# Side-chain requirements of a minibinder against a PadR family regulator

The target was a bacterial PadR family transcriptional regulator: MGISMSGSLDLLQGTLDLLVLKGLSWGPMHGYAVATLIRERSGEEFLVEEGALYPALHRLERRGWVESEWGLSENNRKAKFYRLTGKGRSQLRSEVSLWERYVSAVGKVLHPAER

The starting design was an 84-residue helical minibinder: SEELQDKIDFARGKADDIMDKAKKTRDREELRRMLEEIKRLLRKARRLLREARRNGDKELEEEAKEFIATLKQNIAQLERMIAN

In silico complex, binder last:
């Protein structure tokens, strides 16, 4: 899930934002494609709807981590494409690192086994 | 509005995805399900057009009209594929 040092609601938003950043790391794509990628890669566990997706994209745009521009889909149809900025790629690396620390720490509490 | 634009953008992407998948299947039952999905998107696009008109948003009104035209073309294409 996403990493946040604040409350549980922030953690949920941070998780979606992390997954959106990760999805866009593979290349520019339109919003529906981002939602589809998250759904498919999560094994259908994360069913991201437009009502959650677009607020996340707009948050990331406001932070300067994502930008958008008009382009053409594979069917030569107008589509708004989102992409990571340089700041967005740096933020993604930081968030993944923090997430890995979080999961490890939680795991040590839940499963105190020798390694 | 930004919210209305987002709804049109998302629906456009969904229609594109359906049509991409339709090109890769010869299963008539799957194509019929895709046709029904495109028809549902057409109904949604008509609602979005009405909302754009109520808001006086002429740019989004034109985008919704263009999207409706695209969906009608998609329906005709799917119907032809089912007939083959």
């Amino acid at each position: 899930m996403g990493i946040s040092m604040s409350g549980s609601l922030d953690l949920l938003q941070g998780t979606l934002d992390l997954l959106v950043l990760k999805g866009l790391s593979w290349g520019p794509m339109h919003g529906y494609a981002v939602a589809t990628l998250i759904r498919e890669r999560s094994g259908e566990e994360f069913l991201v709807e437009e009502g959650a997706l677009y607020p996340a994209l707009h948050r990331l745009e406001r932070r300067g981590w994502v930008e958008s521009e008009w382009g053409l889909s594979e069917n030569n149809r107008k589509a708004k494409f989102y992409r990571l900025t340089g700041k967005g790629r740096s933020q993604l690396r930081s968030e993944v690192s923090l997430w890995e620390r979080y999961v490890s720490a939680v795991g040590k509490v839940l499963h105190p086994a020798e390694r | 509005s930004e919210e209305l634009q987002d709804k049109i953008d998302f629906a456009r992407g969904k229609a594109d995805d359906i049509m991409d998948k339709a090109k890769k299947t010869r299963d008539r039952e799957e194509l019929r399900r895709m046709l029904e999905e495109i028809k549902r998107l057409l109904r949604k696009a008509r609602r979005l057009l009405r909302e754009a008109r109520r808001n006086g948003d002429k740019e989004l009104e034109e985008e919704a009209k263009e999207f409706i035209a695209t969906l009608k073309q998609n329906i005709a294409q799917l119907e032809r594929m089912i007939a083959n």

The target site combined helical residues, including Tyr32, Glu50, Tyr54 and His58, with a region of strands and loop bearing Trp70, Asn75 and the basic Arg77, Lys78 and Lys80. All structures were computed, and every binding outcome was inferred from them rather than measured.

## 1. Binder position 12

The first step put proline in place of Arg12, a first-helix residue that grazed target Trp70 and Lys78. Predicted binding was greatly reduced. Proline rested against target Arg77, while binder Asp20 and Lys23 lost hydrogen bonds to target Asn75. Lacking an amide hydrogen, proline probably disturbed the helix.

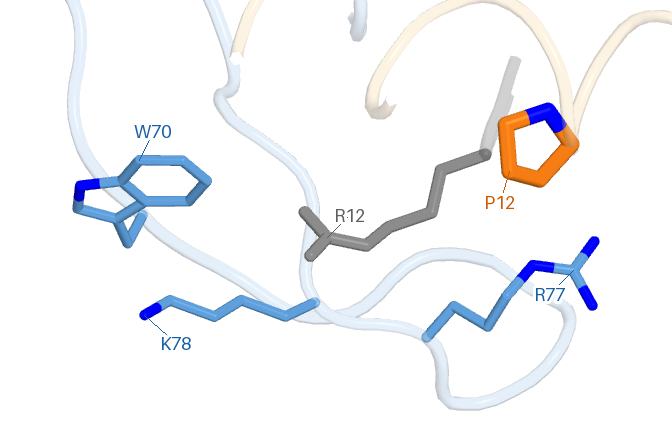
Proline (orange) in place of binder Arg12 (gray), with target Trp70, Arg77 and Lys78 (blue). Dashes in these pictures mark polar contacts in a single prediction; the description keeps to bonds found in a majority of the models.

## 2. Binder position 10

Tryptophan was tried in place of Phe10, which nestled among target Tyr32, Ala35, Glu50, Leu53 and Tyr54. Predicted binding was essentially unchanged, and phenylalanine stayed. Tryptophan kept these partners and added Glu49, suggesting that this largely hydrophobic patch accepted a bigger ring without rewarding it.

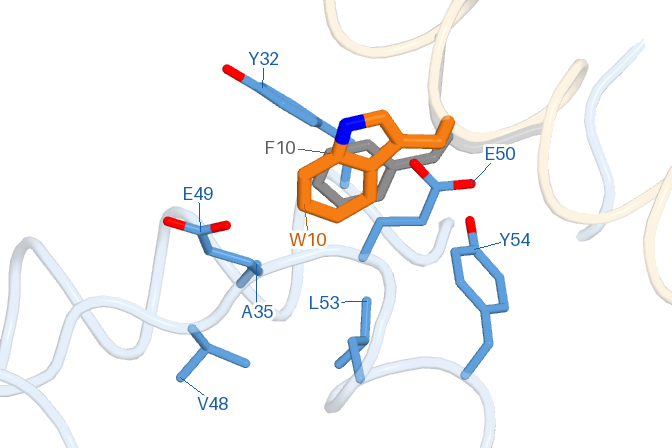
Tryptophan in place of binder Phe10, with target residues including Tyr32, Glu49 and Tyr54.

## 3. Binder position 6

Proline went in place of Asp6, which lay against target Tyr54 and His58 and hydrogen-bonded to the histidine. The variant was predicted to bind far worse. The binder shifted, and proline met Tyr54 through packing and a backbone hydrogen bond. Both helix strain and the lost His58 bond may have contributed.

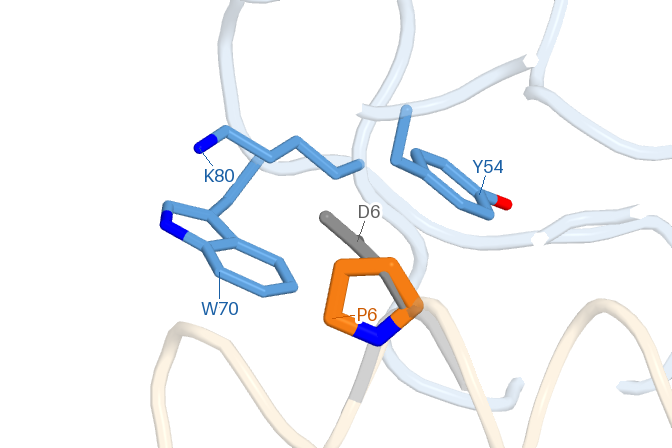
Proline in place of binder Asp6, with target Tyr54, Trp70 and Lys80 and the old binder superimposed on the new pose.

## 4. Binder position 6

Serine in place of Asp6 shortened this partner of target Tyr54 and His58 and removed its charge. Predicted binding was sharply reduced. Serine touched Tyr54 but made no bond to His58, so a small polar group was apparently insufficient.

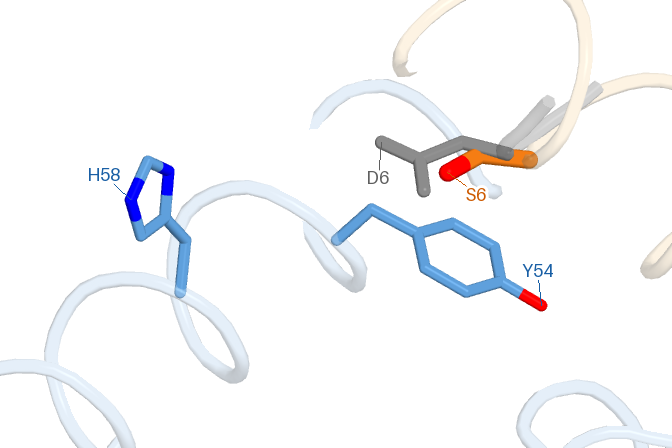
Serine in place of binder Asp6, with target Tyr54 and His58.

## 5. Binder position 63

In the third helix, aspartate was put in place of Glu63, which formed a salt bridge with target Lys78. This left predicted binding about the same, and glutamate was retained. The bridge survived, suggesting that either length of acid would serve.

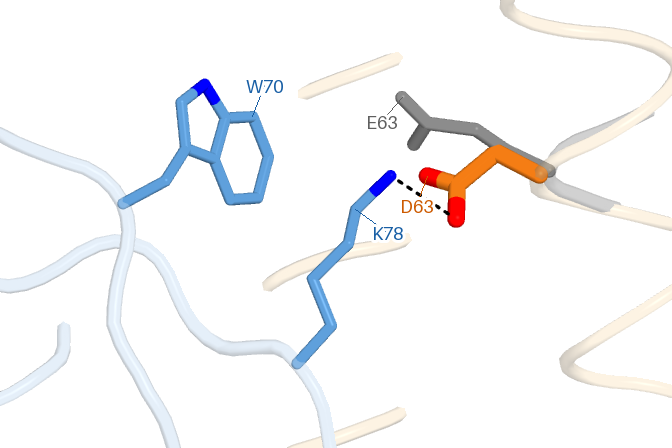
Aspartate in place of binder Glu63, with target Trp70 and Lys78.

## 6. Binder position 10

Arginine in place of Phe10 exchanged the ring beside target Tyr32, Leu53 and Tyr54 for a flexible cation. The design was predicted to bind much worse. It could not be placed reliably on the target, plausibly because burying a charge in that patch was costly.

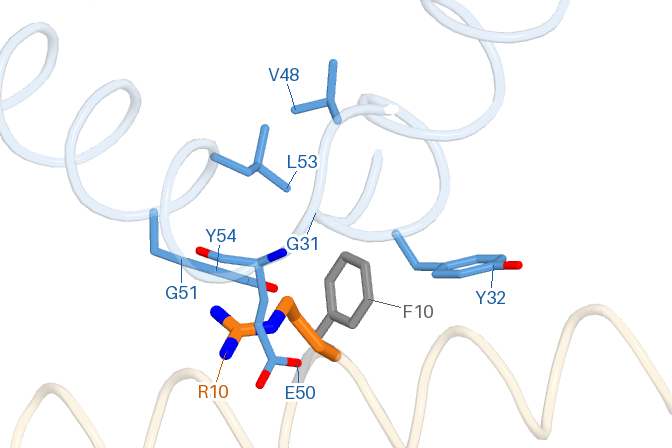
Arginine in place of binder Phe10, overlaid on the earlier pose near target Tyr32, Leu53 and Tyr54.

## 7. Binder position 14

This step put isoleucine in place of Lys14, which leaned on target Tyr32. Predicted binding was reduced. Isoleucine still touched Tyr32, while polar contacts further along the helix were both gained and lost, leaving no clear cause.

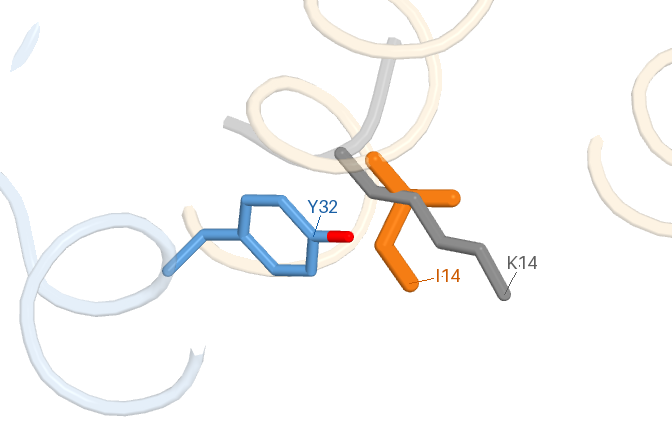
Isoleucine in place of binder Lys14, with target Tyr32.

## 8. Binder position 6

Tyrosine was introduced in place of Asp6, the hydrogen-bond partner of target His58. A large reduction in predicted binding followed. The ring lay against target Glu50, Tyr54 and Leu57 in a shifted pose, and binder Phe10 lost target Leu53 and Tyr54. Besides forfeiting the His58 bond, the bulky residue probably displaced its neighbours.

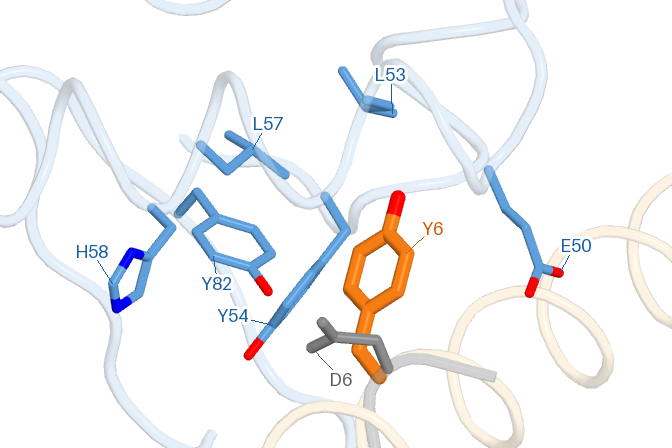
Tyrosine in place of binder Asp6, with target residues including Glu50, Tyr54, Leu57 and His58.

## 9. Binder position 6

Glutamate in place of Asp6 lengthened the acid facing target Tyr54 and His58. It was predicted to bind worse, though less severely than the other replacements here. Glutamate kept the Tyr54 contact and the His58 hydrogen bond but no longer packed against the histidine. Both the carboxylate and its reach seemed to matter.

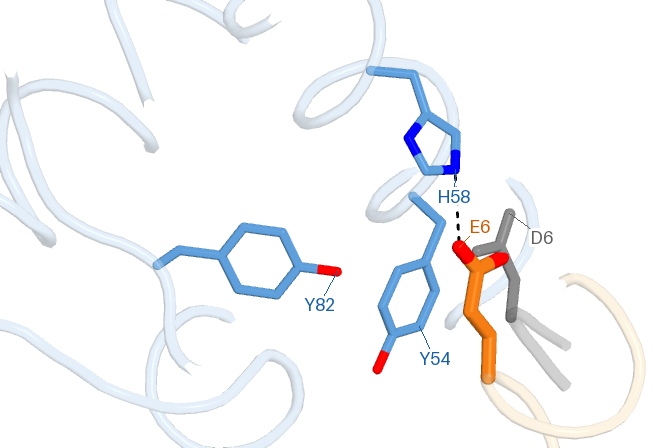
Glutamate in place of binder Asp6, with target Tyr54, His58 and Tyr82.

## 10. Binder position 10

Threonine went in place of Phe10, whose target neighbours included Tyr32, Ala35 and Leu53. Predicted binding was strongly reduced, and no dependable arrangement of the complex emerged. Together with the arginine and tryptophan results, this suggested a need for a large aromatic side chain.

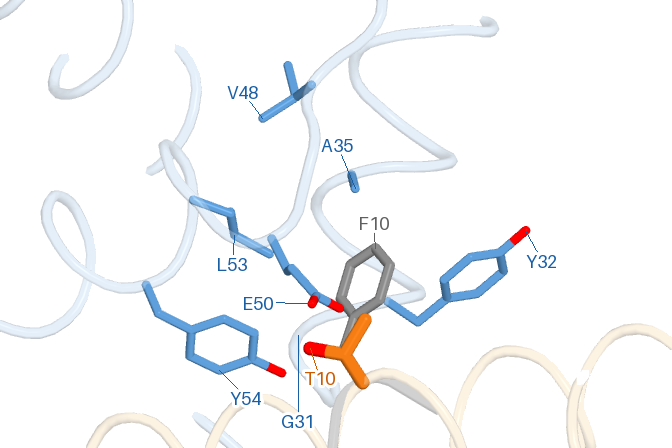
Threonine in place of binder Phe10, overlaid on the earlier pose near target Tyr32, Ala35 and Leu53.

## 11. Binder position 9

Alanine was tried in place of Asp9, which only brushed target Tyr54, Trp70 and Lys80. The mutation reduced predicted binding. Alanine had no stable partner, and several hydrogen bonds elsewhere disappeared. Aspartate may have offered a loose attraction to Lys80.

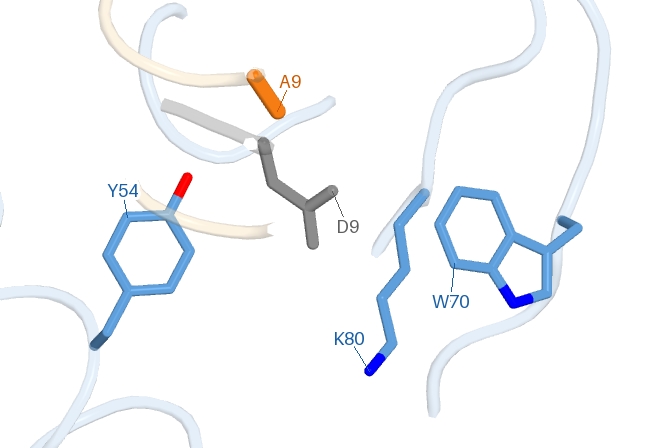
Alanine in place of binder Asp9, with target Tyr54, Trp70 and Lys80.

## 12. Binder position 2

In the amino-terminal loop, leucine went in place of Glu2, which rested on target His58. Predicted binding was improved, and this variant replaced the starting design as the running best. Leucine settled against target Glu50 and Tyr54, while binder Asp9 gained contact with target Trp70. A nonpolar side chain could presumably cover the tyrosine ring without being repelled by Glu50.

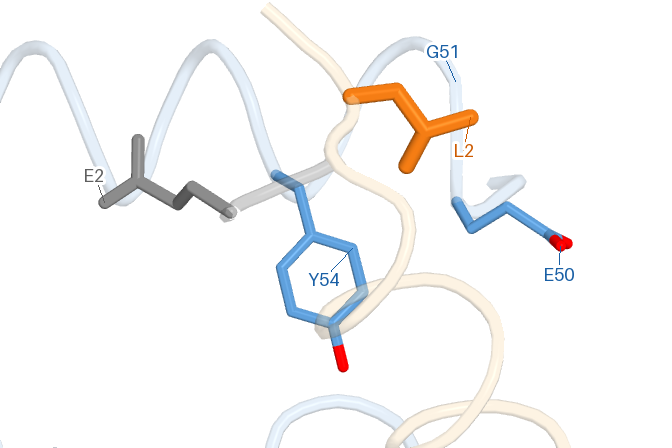
Leucine in place of binder Glu2, with target Glu50, Gly51 and Tyr54 and the old binder superimposed on the new pose.

## 13. Binder position 5

With Leu2 carried forward, glutamate was put in place of Gln5, which lay against target Trp70. The variant was predicted to bind worse than the running best. Glutamate kept that contact, but binder Asp9 traded Trp70 for a hydrogen bond to target Tyr54. A neutral amide may have suited the indole face better than a charge.

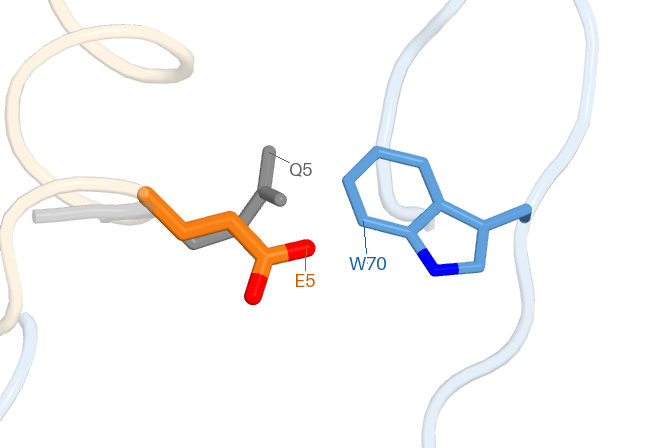
Glutamate in place of binder Gln5, with target Trp70.

## 14. Binder position 12

Leucine was introduced in place of Arg12, which in the running best hydrogen-bonded to the backbone of target Lys78. Predicted binding was reduced. Leucine instead touched target Arg77, as proline had. Neither side chain could donate a hydrogen bond, which may partly explain both results.

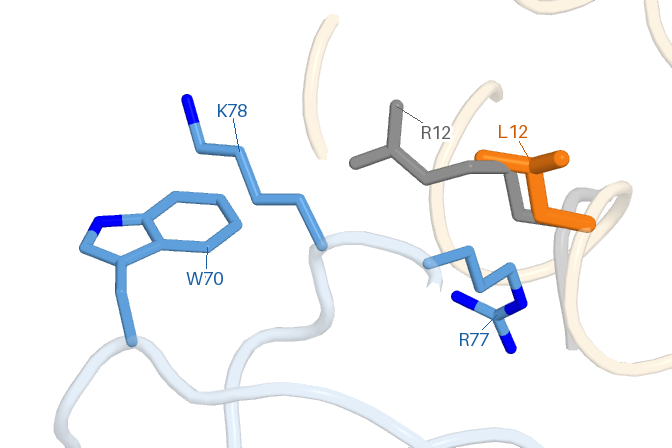
Leucine in place of binder Arg12, with target Trp70, Arg77 and Lys78.

## 15. Binder position 14

Phenylalanine went in place of Lys14, the neighbour of target Tyr32. This design was predicted to bind worse. The ring reached target Gly31, Tyr32, Ala35 and Glu50, but the binder moved, and its Leu2 and Gln5 lost packing contacts. The new ring may have competed for the patch used by binder Phe10, although that would not explain the isoleucine result.

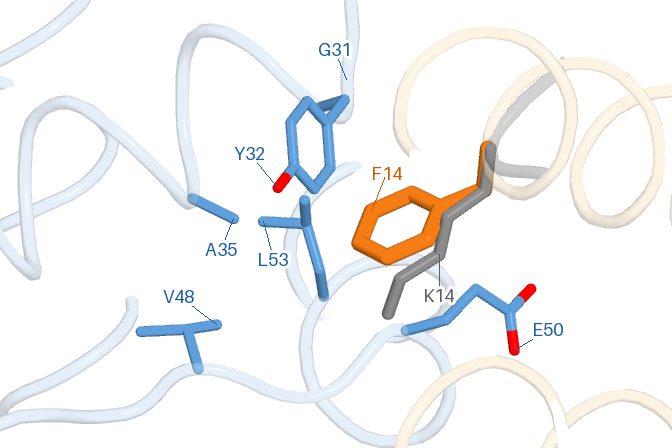
Phenylalanine in place of binder Lys14, with target Gly31, Tyr32, Ala35 and Glu50 and the old binder superimposed on the new pose.

## 16. Binder position 74

Aspartate was tried in place of Asn74, a third-helix residue without a consistent target partner. The mutation improved predicted binding and joined Leu2 in the running best. Aspartate formed a salt bridge with target Arg77, probably helping by adding a complementary charge with little change in shape.

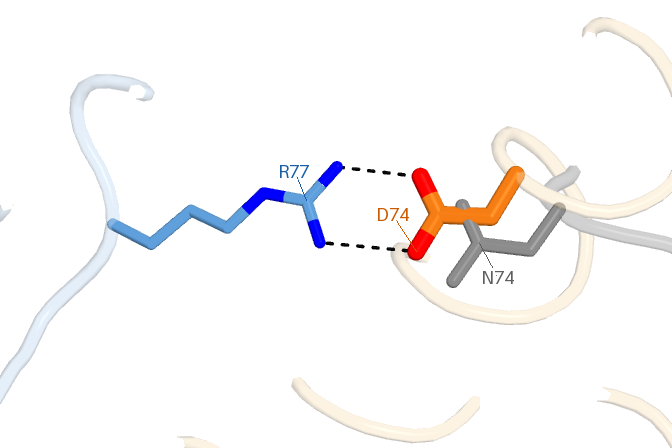
Aspartate in place of binder Asn74, with target Arg77.

## 17. Binder position 9

Alanine in place of Asp9 was revisited in the new running best, where aspartate lightly touched target Tyr54, Trp70 and Lys80. Predicted binding was again reduced. Alanine grazed the same residues, while binder Gln5 lost target Trp70 and binder Phe10 lost target Ala35. The repeated result suggested that Asp9 mattered more than its faint contacts implied.

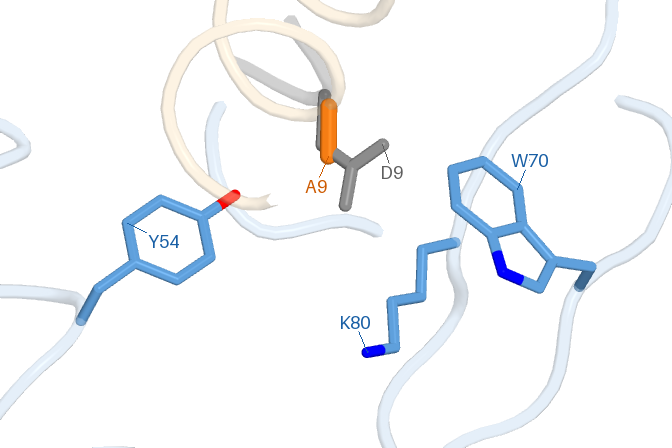
Alanine in place of binder Asp9, beside target Tyr54, Trp70 and Lys80.

## The final design and the target's preferences

The best design carried leucine in place of Glu2 and aspartate in place of Asn74. It had a confidently modelled interface and was predicted to bind far better than the start.

Its sequence was: SLELQDKIDFARGKADDIMDKAKKTRDREELRRMLEEIKRLLRKARRLLREARRNGDKELEEEAKEFIATLKQDIAQLERMIAN

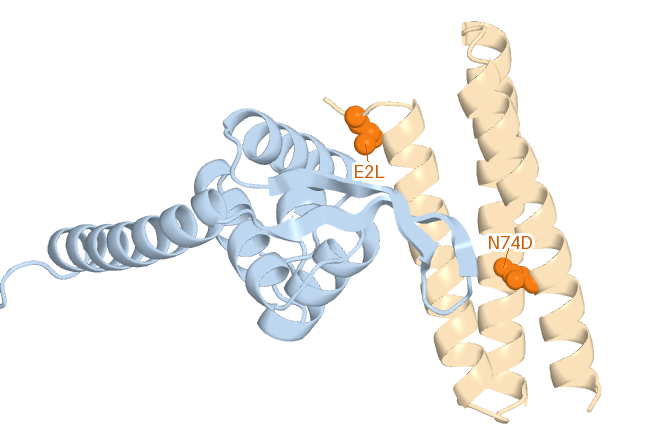
The final complex, with the target pale blue, the binder pale orange and the mutated Leu2 and Asp74 side chains as orange spheres.

The predictions favored an interface carried by the binder's first helix, with an aromatic ring at position 10 among target Tyr32, Leu53 and Tyr54, and aspartate at position 6 bonded to target His58. They also favored leucine at binder position 2 against target Tyr54, and acids at binder positions 63 and 74 facing target Lys78 and Arg77, respectively. The binder's Gln5, Asp9, Arg12 and Lys14 were each preferred to the replacements tried.

The predictions disfavored proline at the first-helix positions tested, a small or charged residue at position 10, an acid at position 5, and hydrophobic replacements at positions 12 and 14. Extra packing by one side chain brought no predicted benefit when it shifted the binder away from its other contacts.